# Fitting a minibinder to a TubC docking domain protein

One arginine stood out on the target, projecting from a helix to meet both the backbone and the acidic side chains of the starting binder. The target was a TubC N-terminal docking domain-containing protein from Sphaerotilaceae, and the binder was a 77-residue minibinder. All structures and binding effects here were computed, and none has been tested experimentally.

Target sequence: MGAPELLHHLRGAGLVLTLTPAGGLHVAPRTALTDDHRAAIRTERDALVLALQAEAQDPPSRRSSNPLMTPEQGDECHAGGWDDAELSAFTAREARFIRMGRVADAEHLAERLTLRDRQRDDRRLCLECAALADNRRCLVALSGRLAGADRRIEPVQTILQRCPGFMRASGLA

Starting binder: NLSLEEQEILTALFIKYINEKFKDKSNVSGIKTKLKAAIDDGETQYFWEATYNYDGIEETDYYIFKDGRFVEHDPDQ

Folding the sequences together gives this model.
């Protein structure tokens, strides 16, 4: 299987492949990554890197090959029939996560939060919190206002939690 | 909550655990470890993060210390 064919297959399996700043490969979500996928990626690694580099020079639309439609067409773009409020929340979350440098998994994280909302789960990610600083520290913890936490803890940004110091970031639902 | 001393001891044990886990795997490189946390229901949950390259793929794993051993945890749960 050649690299373009493999890249299409991996994406069809729900995997997102991106280049790291160091020129390595990142693959998400890890739960969808099998040993067969790893073996194939190892075999075609250099060609996959070249293919991803070529895409970065002439990127396809960020809406992918299945672009989001206007509001009157939006339900066709989303499995499960997302309503306008869900689509708006998803879009704002994805955009924020991309601005934070999480291009590789922003879509997956935003989908996960849509599922969380449907399940009425009241937990939040630190990625949603206004207190998450650019240096990966928690401003509430640093100020000593987060009970039970060391001032210098580094939060796991992607774990759902009930944090008493949570402050919703501007523009998010 | 873990004291700072407990955090340091467990982090040293984690470094030993991770190095032993990968010592014979020539396709793993660049192992970095870090202690991270989450706050759930007013309690700190500690996570030991291992970041590494495996067959050219950069990966990150999270572990908790449970029943005297490190157990891998999926943060998407």
């Amino acid at each position: 299987m050649g690299a373009p064919e493999l890249l299409h297959h991996l994406r069809g399996a729900g995997l997102v492949l991106t280049l790291t700043p160091a020129g390595g490969l990142h693959v998400a979500p890890r739960t969808a990554l099998t040993d067969d996928h790893r073996a194939a990626i190892r075999t075609e690694r250099d060609a996959l890197v070249l293919a991803l580099q070529a895409e970065a020079q002439d990127p396809p639309s960020r809406r992918s090959s299945n672009p989001l439609m206007t509001p009157e067409q939006g339900d066709e773009c989303h499995a499960g029939g997302w309503d306008d409020a869900e689509l708006s929340a998803f879009t704002a979350r994805e955009a924020r996560f991309i601005r934070m440098g999480r291009v590789a998994d922003a879509e997956h994280l935003a989908e996960r939060l849509t599922l969380r909302d449907r399940q009425r789960d009241d937990r939040r990610l630190c990625l949603e919190c206004a207190a998450l600083a650019d240096n990966r520290r928690c401003l509430v913890a640093l100020s000593g206002r987060l009970a039970g936490a060391d001032r210098r803890i580094e939060p796991v940004q992607t774990i759902l939690q009930r944090c008493p110091g949570f402050m919703r970031a501007s523009g998010l639902a | 909550n873990l004291s700072l001393e407990e955090q340091e001891i467990l982090t040293a044990l984690f470094i030993k655990y991770i190095n032993e886990k990968f010592k014979d795997k020539s396709n793993v490189s660049g192992i970095k470890t870090k202690l991270k946390a989450a706050i759930d229901d007013g309690e700190t949950q500690y996570f030991w993060e291992a970041t590494y390259n495996y067959d050219g793929i950069e990966e990150t794993d999270y572990y908790i210390f449970k029943d005297g051993r490190f157990v891998e945890h999926d943060p998407d749960q």

The binder's first strand paired with the target's backbone at Glu154 and Val156, while its third strand paired with the target's Leu25. Each trial mutated the template, meaning the best design so far.

## Trial 1: A37I

The binder's Ala37, in strand 1, lay against the target's Ile153 and shared backbone hydrogen bonds with Glu154 and Val156. A37I was evaluated for binding, and the prediction was unfavorable. The mutant could not be placed reliably, leaving no contacts to explain why. The starting design remained the template.

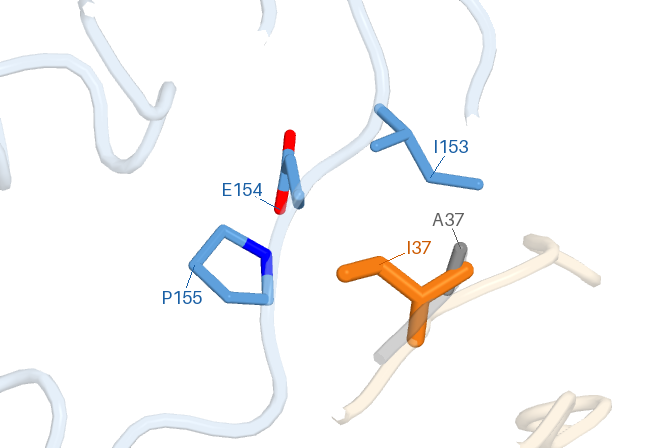
A37I beside the target's Ile153, Glu154 and Pro155, with the old side chain gray, the new one orange and target residues blue. Each close-up shows one of several predicted models, with close polar atoms joined by dashes; only those that persist from model to model count as bonds in the text.

## Trial 2: D40E, D41F and D61K

The binder's Asp40 (strand 1) and Asp41 (the following loop) hydrogen-bonded to the target's backbone at Arg162, while Asp61 (strand 3) paired with the target's Arg30. Predicted engagement fell relative to the template, which was kept.

Glu40 formed a salt bridge with Arg162, but Phe41 only grazed it, and Lys61 sat near the target's Arg38. Lost bonds and charge repulsion may both have contributed.

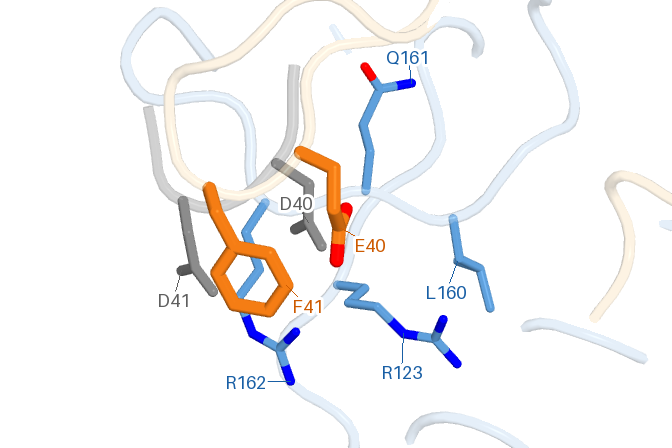
D40E and D41F with the target's Arg123, Leu160, Gln161 and Arg162.

## Trial 3: K36L, A37I and P75N

In strand 1, the binder's Lys36 rested on the target's Val156 and salt-bridged Glu154, and Ala37 touched the target's Ile153. The backbone of loop residue Pro75 bonded to the target's Arg112. When these mutations were modeled, the complex was stabilized, and all three entered the template.

Leu36 packed against Glu154 and Val156, Ile37 kept alanine's contacts, and Asn75 hydrogen-bonded to Arg112. The binder's Gly56 gained a backbone bond to the target's Leu25, while Asp76 lost its salt bridge to Arg112. Since A37I alone had fared worse, the gain presumably needed one or both companions.

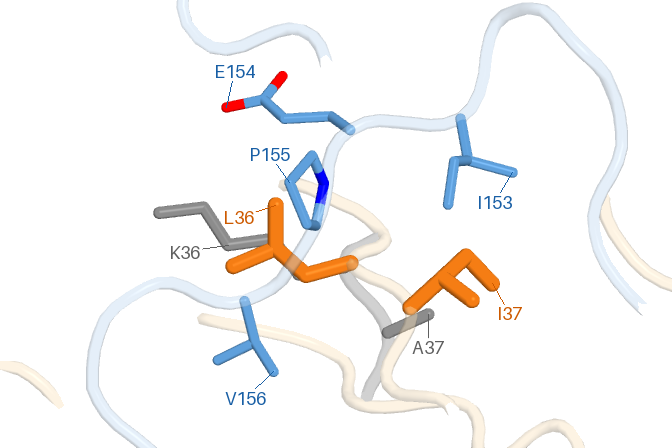
K36L and A37I along the target's Ile153, Glu154, Pro155 and Val156.

## Trial 4: K34Y

The binder's Lys34, in strand 1, formed a salt bridge with the target's Glu154 but also lay near the like-charged Arg136. For K34Y, the predicted binding verdict was strongly unfavorable, and lysine stayed. No dependable pose emerged. The attraction to Glu154, which a neutral tyrosine cannot replace, may have outweighed the repulsion.

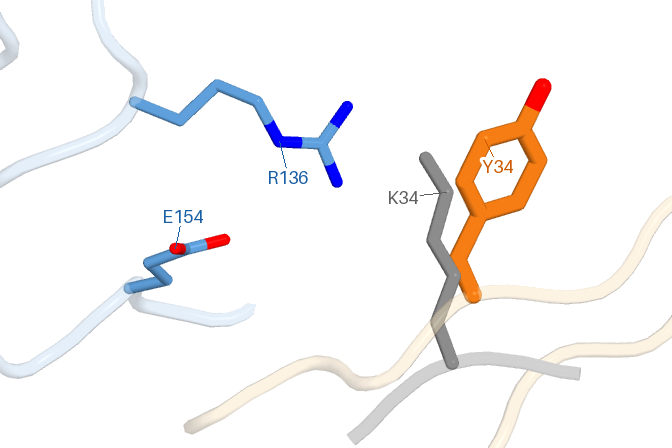
K34Y near the target's Arg136 and Glu154.

## Trial 5: K66V

The binder's Lys66, in strand 3, had no lasting contact with the target. K66V was predicted to leave binding about as tight as before, and it was not adopted. Valine made no lasting contact either, which probably explains the indifference.

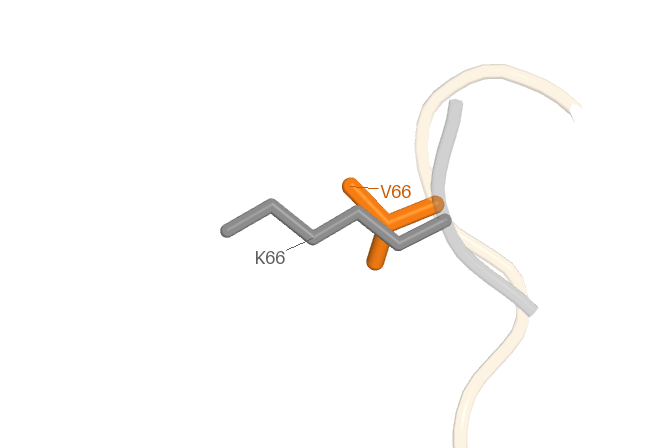
K66V, with no target residue close enough to draw.

## Trial 6: I39L, D61I and Q77Y

The binder's Ile39 (strand 1) nestled against the target's Leu146 and Pro164. Asp61 paired with the target's Arg30, and the terminal Gln77 brushed its Arg112. The prediction classed this mutant as affinity-reducing, and it was dropped.

Leu39 kept that packing, Ile61 leaned on Arg30, and Tyr77 reached the target's Leu109 and Thr158. However, Arg30 lost its salt bridges to binder positions 61 and 59, a cost that the new packing perhaps could not repay.

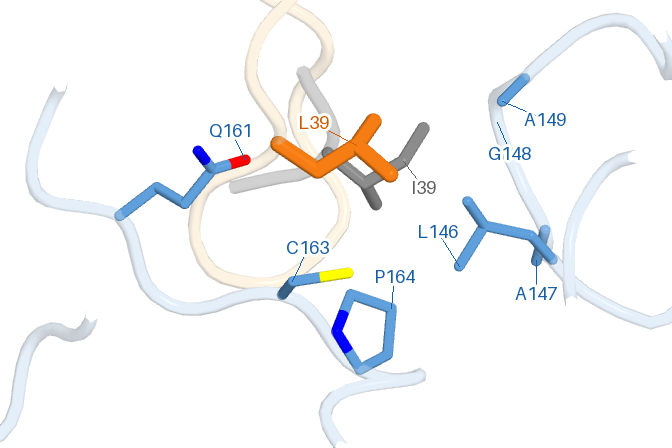
I39L among the target's Leu146, Gln161, Cys163 and Pro164.

## Trial 7: L36F, D55N and Q77F

The binder's Leu36 covered the target's Glu154 and Val156, loop residue Asp55 salt-bridged the target's Arg42, and Gln77 skimmed its Arg112. The computed call on binding was strongly unfavorable, so the template stood. Without a trustworthy pose, crowding by the new rings and loss of the aspartate's charge were only possible explanations.

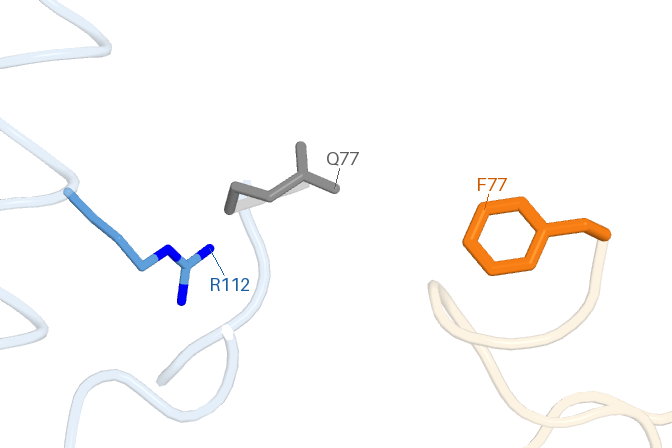
Q77F near the target's Arg112, with the variant overlaid on the template's pose.

## Trial 8: F47L

The binder's Phe47, in strand 2, lay on a hydrophobic patch formed by the target's Val156 and Ile159. F47L sharply reduced predicted engagement and was discarded. The binder's placement became uncertain, possibly because leucine covers less surface than a broad aromatic ring.

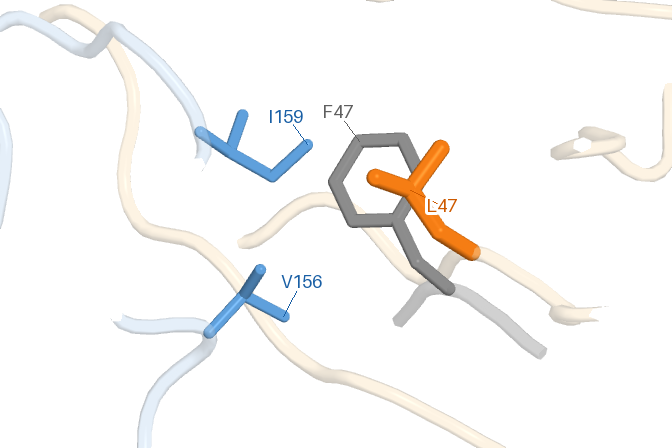
F47L beside the target's Val156 and Ile159.

## Trial 9: E58D

The binder's Glu58, in strand 3, touched the target's Thr20 and paired backbones with Leu25. When E58D was modeled, the complex was essentially unaffected, and the template kept glutamate.

Asp58 retained both contacts and added a hydrogen bond to Thr20, while the binder's Gly56 lost its bond to Leu25. The gain and loss may have canceled.

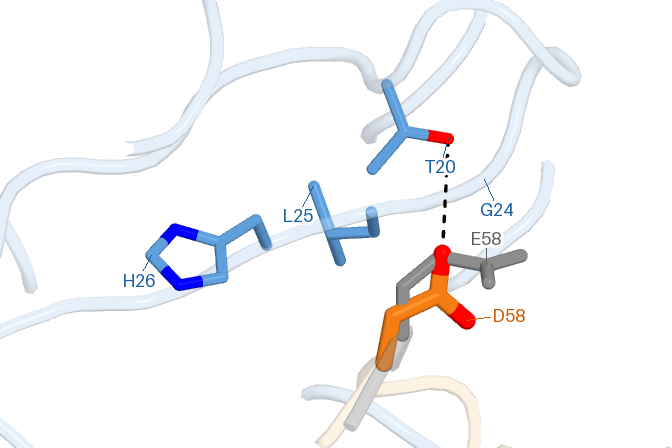
E58D with the target's Thr20, Gly24, Leu25 and His26.

## Trial 10: D55V

The binder's Asp55, in the loop before strand 3, lay against the target's Arg42 and formed a salt bridge with it. For D55V, the modeled verdict on binding was strongly unfavorable, so aspartate stayed. Valine still touched Arg42 but could not pair with its charge, suggesting that the salt bridge was the valuable part of this contact.

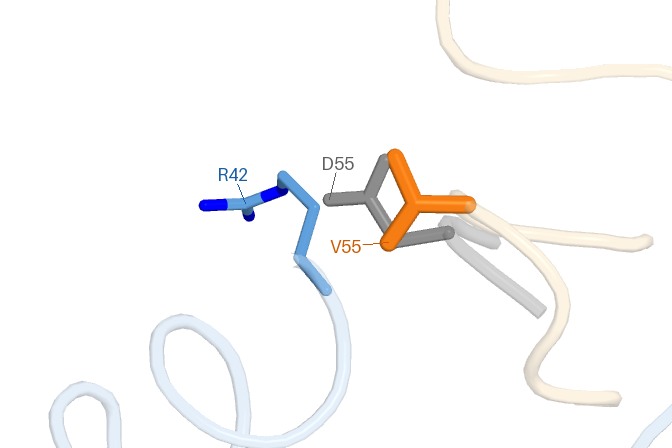
D55V next to the target's Arg42.

## Trial 11: I39V, I57V and E59M

The binder's Ile39 contacted the target's Leu146 and Pro164. In strand 3, Ile57 met the target's Val27 and Ile41, and Glu59 bridged its Arg30 and Arg38. Together the mutations were expected to leave the binder holding less tightly, and none was kept.

Val39 preserved its contacts, Val57 traded Ile41 for the target's Leu25 and His26, and Met59 lay against the target's Arg30 and Leu33. The lost salt bridges were a plausible cause, though neither valine could be ruled out.

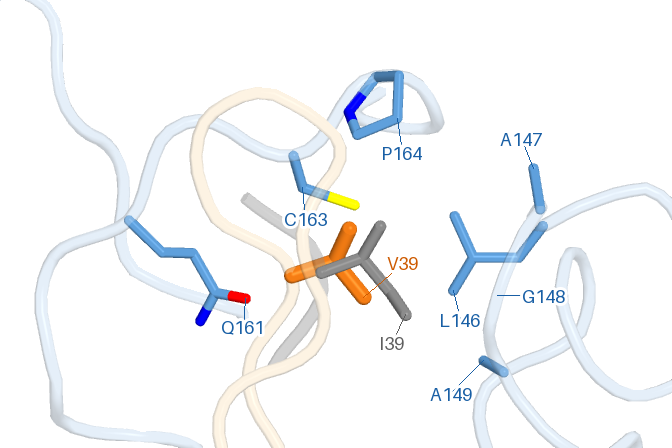
I39V among the target's Leu146, Gln161, Cys163 and Pro164.

## Trial 12: T60E

The binder's Thr60, in strand 3, hydrogen-bonded to the target's Arg30 through its backbone. T60E was classed as affinity-enhancing in the prediction and joined the template.

Glu60 kept that bond and added a salt bridge to the target's Arg102. The binder's Asp76 also bonded to the target's His108 and regained its bridge to Arg112. The likely benefit was a long acidic side chain reaching an arginine that threonine had left unengaged.

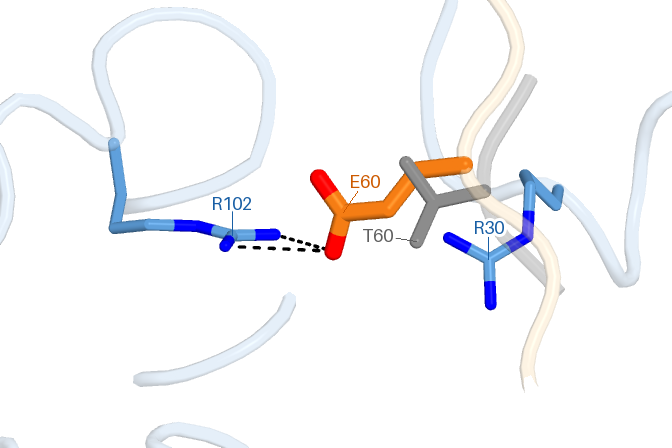
T60E with the target's Arg30 and Arg102.

## Trial 13: F47I

The ring of the binder's Phe47 spanned the target's Val156 and Ile159. F47I was assessed for binding, and the computed call was unfavorable, so phenylalanine remained. Ile47 reached Val156 but missed Ile159. Taken with F47L, this suggested that hydrophobicity alone was insufficient and that the ring's size or shape mattered.

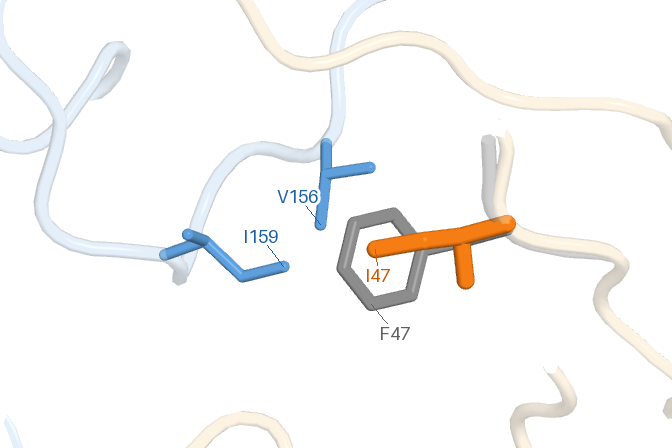
F47I beside the target's Val156 and Ile159.

## Trial 14: A12S

The binder's Ala12, in helix 1, made no consistent contact with the target. With A12S, predicted engagement improved, and the mutant became the template. Serine made no consistent contact either, and the binder's Ala38 stopped touching the target's Gln161. The contacts did not explain this gain.

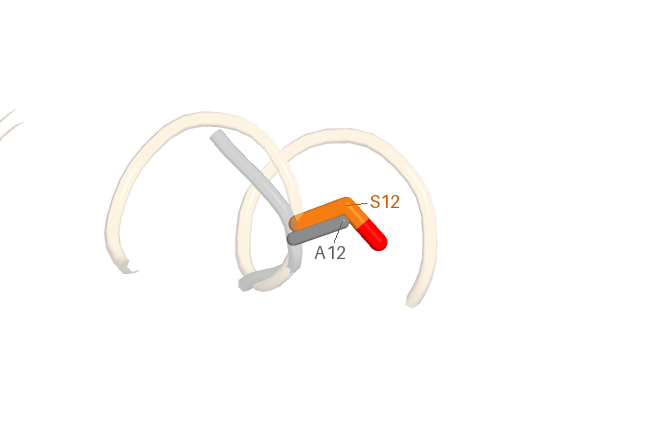
A12S, with no target residue within drawing range.

## Trial 15: L36A

The binder's Leu36, in strand 1, lay across the target's Glu154 and Val156. When L36A was modeled, the complex was greatly destabilized, and leucine was retained.

Ala36 touched only Val156, and the binder's Asp76 lost its salt bridge to the target's Arg112. Lysine and leucine had both reached Glu154, so alanine was probably too short.

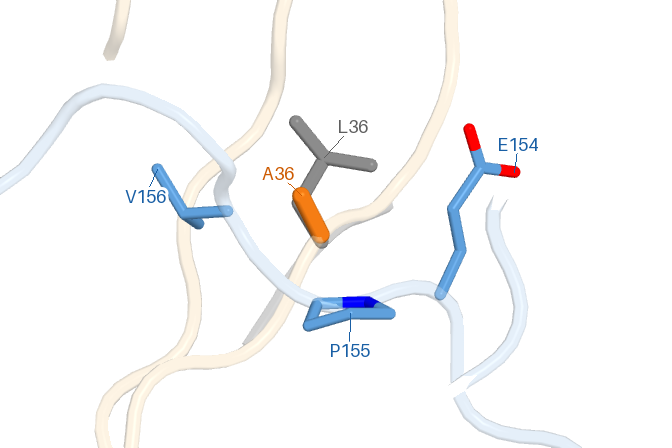
L36A against the target's Glu154, Pro155 and Val156.

## Trial 16: E60L

The binder's Glu60 held a salt bridge with the target's Arg102. For E60L, the predicted verdict was heavily against binding, and the template was unchanged.

Leu60 lost Arg102 and merely grazed the target's Arg30, while the binder's Asp76 again lost its bridge to Arg112. With glutamate ahead of both threonine and leucine, negative charge seemed to be what counted.

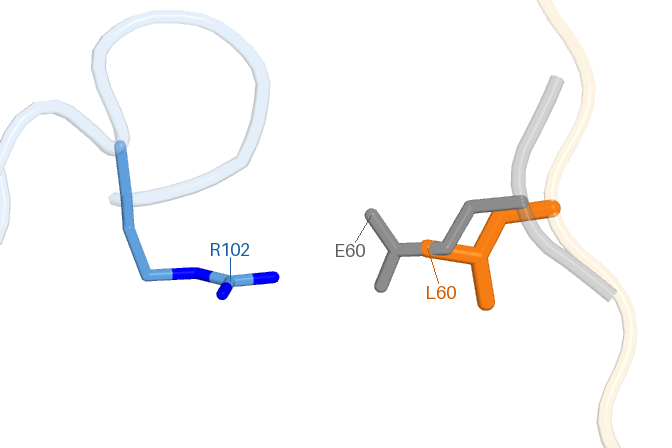
E60L near the target's Arg102.

## Trial 17: Y46F, E58D and E59D

The binder's Tyr46 (strand 2) had no persistent target contact. Glu58 met the target's Thr20 and Leu25, and Glu59 paired with its Arg30 and Arg38. The mutant was predicted to bind far less tightly and was set aside.

Phe46 likewise made no persistent contact, and both aspartates kept their partners, so the contacts offered little explanation. E58D had been neutral on an earlier template, which pointed tentatively to Y46F, E59D or the combination.

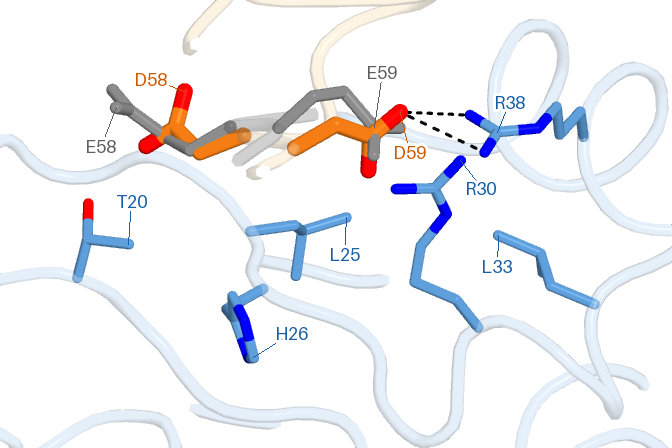
E58D and E59D with the target's Thr20, Leu25, Arg30 and Arg38.

## Trial 18: I37Y

The binder's Ile37, in strand 1, touched the target's Ile153 and paired backbones with Glu154 and Val156. The prediction classed I37Y as affinity-enhancing, and it was carried forward.

Tyr37 kept the backbone bonds and spread over the target's Ala149, Asp150, Ile153, Glu154 and Pro155. The binder's Gln7 also gained a hydrogen bond to Asp150. The flat ring probably covered this target loop more fully than alanine or isoleucine could.

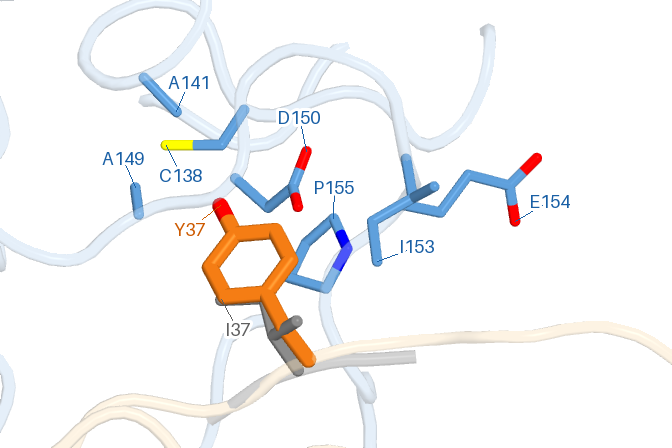
I37Y against the target's Ala149, Asp150, Ile153, Glu154 and Pro155.

## The resulting design

The best design came from trial 18 and carried A12S, K36L, A37Y, T60E and P75N. Its modeled interface was confident, and it was predicted to be a far better binder than the starting design.

Final binder: NLSLEEQEILTSLFIKYINEKFKDKSNVSGIKTKLLYAIDDGETQYFWEATYNYDGIEEEDYYIFKDGRFVEHDNDQ

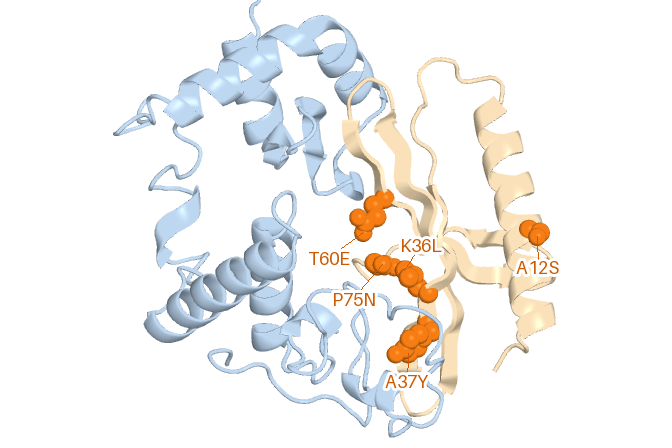
The whole complex, with the target pale blue, the binder pale orange and side chains that differ from the start as orange spheres.

## What this target wants from a binder

The predictions favored backbone pairing with the target's Glu154 and Val156, backed by side chains that covered that loop. On the binder, this meant tyrosine at 37, leucine at 36 and phenylalanine at 47, with Lys34 meeting the charge of Glu154. Ser12 was also favored, for unclear reasons, whereas Asn75 was never tested alone.

Around the target's arginines, the predictions favored acids. The clearest cases were the binder's Asp55, facing Arg42, and Glu60, facing Arg102. The binder's Asp41, Glu59 and Asp61 also paired with arginines, although they were only mutated in combinations.

The changes to avoid, according to the models, were shrinking the side chains at binder positions 36 and 47, replacing Lys34 with tyrosine, and trading the acids at 55 or 60 for hydrophobic residues.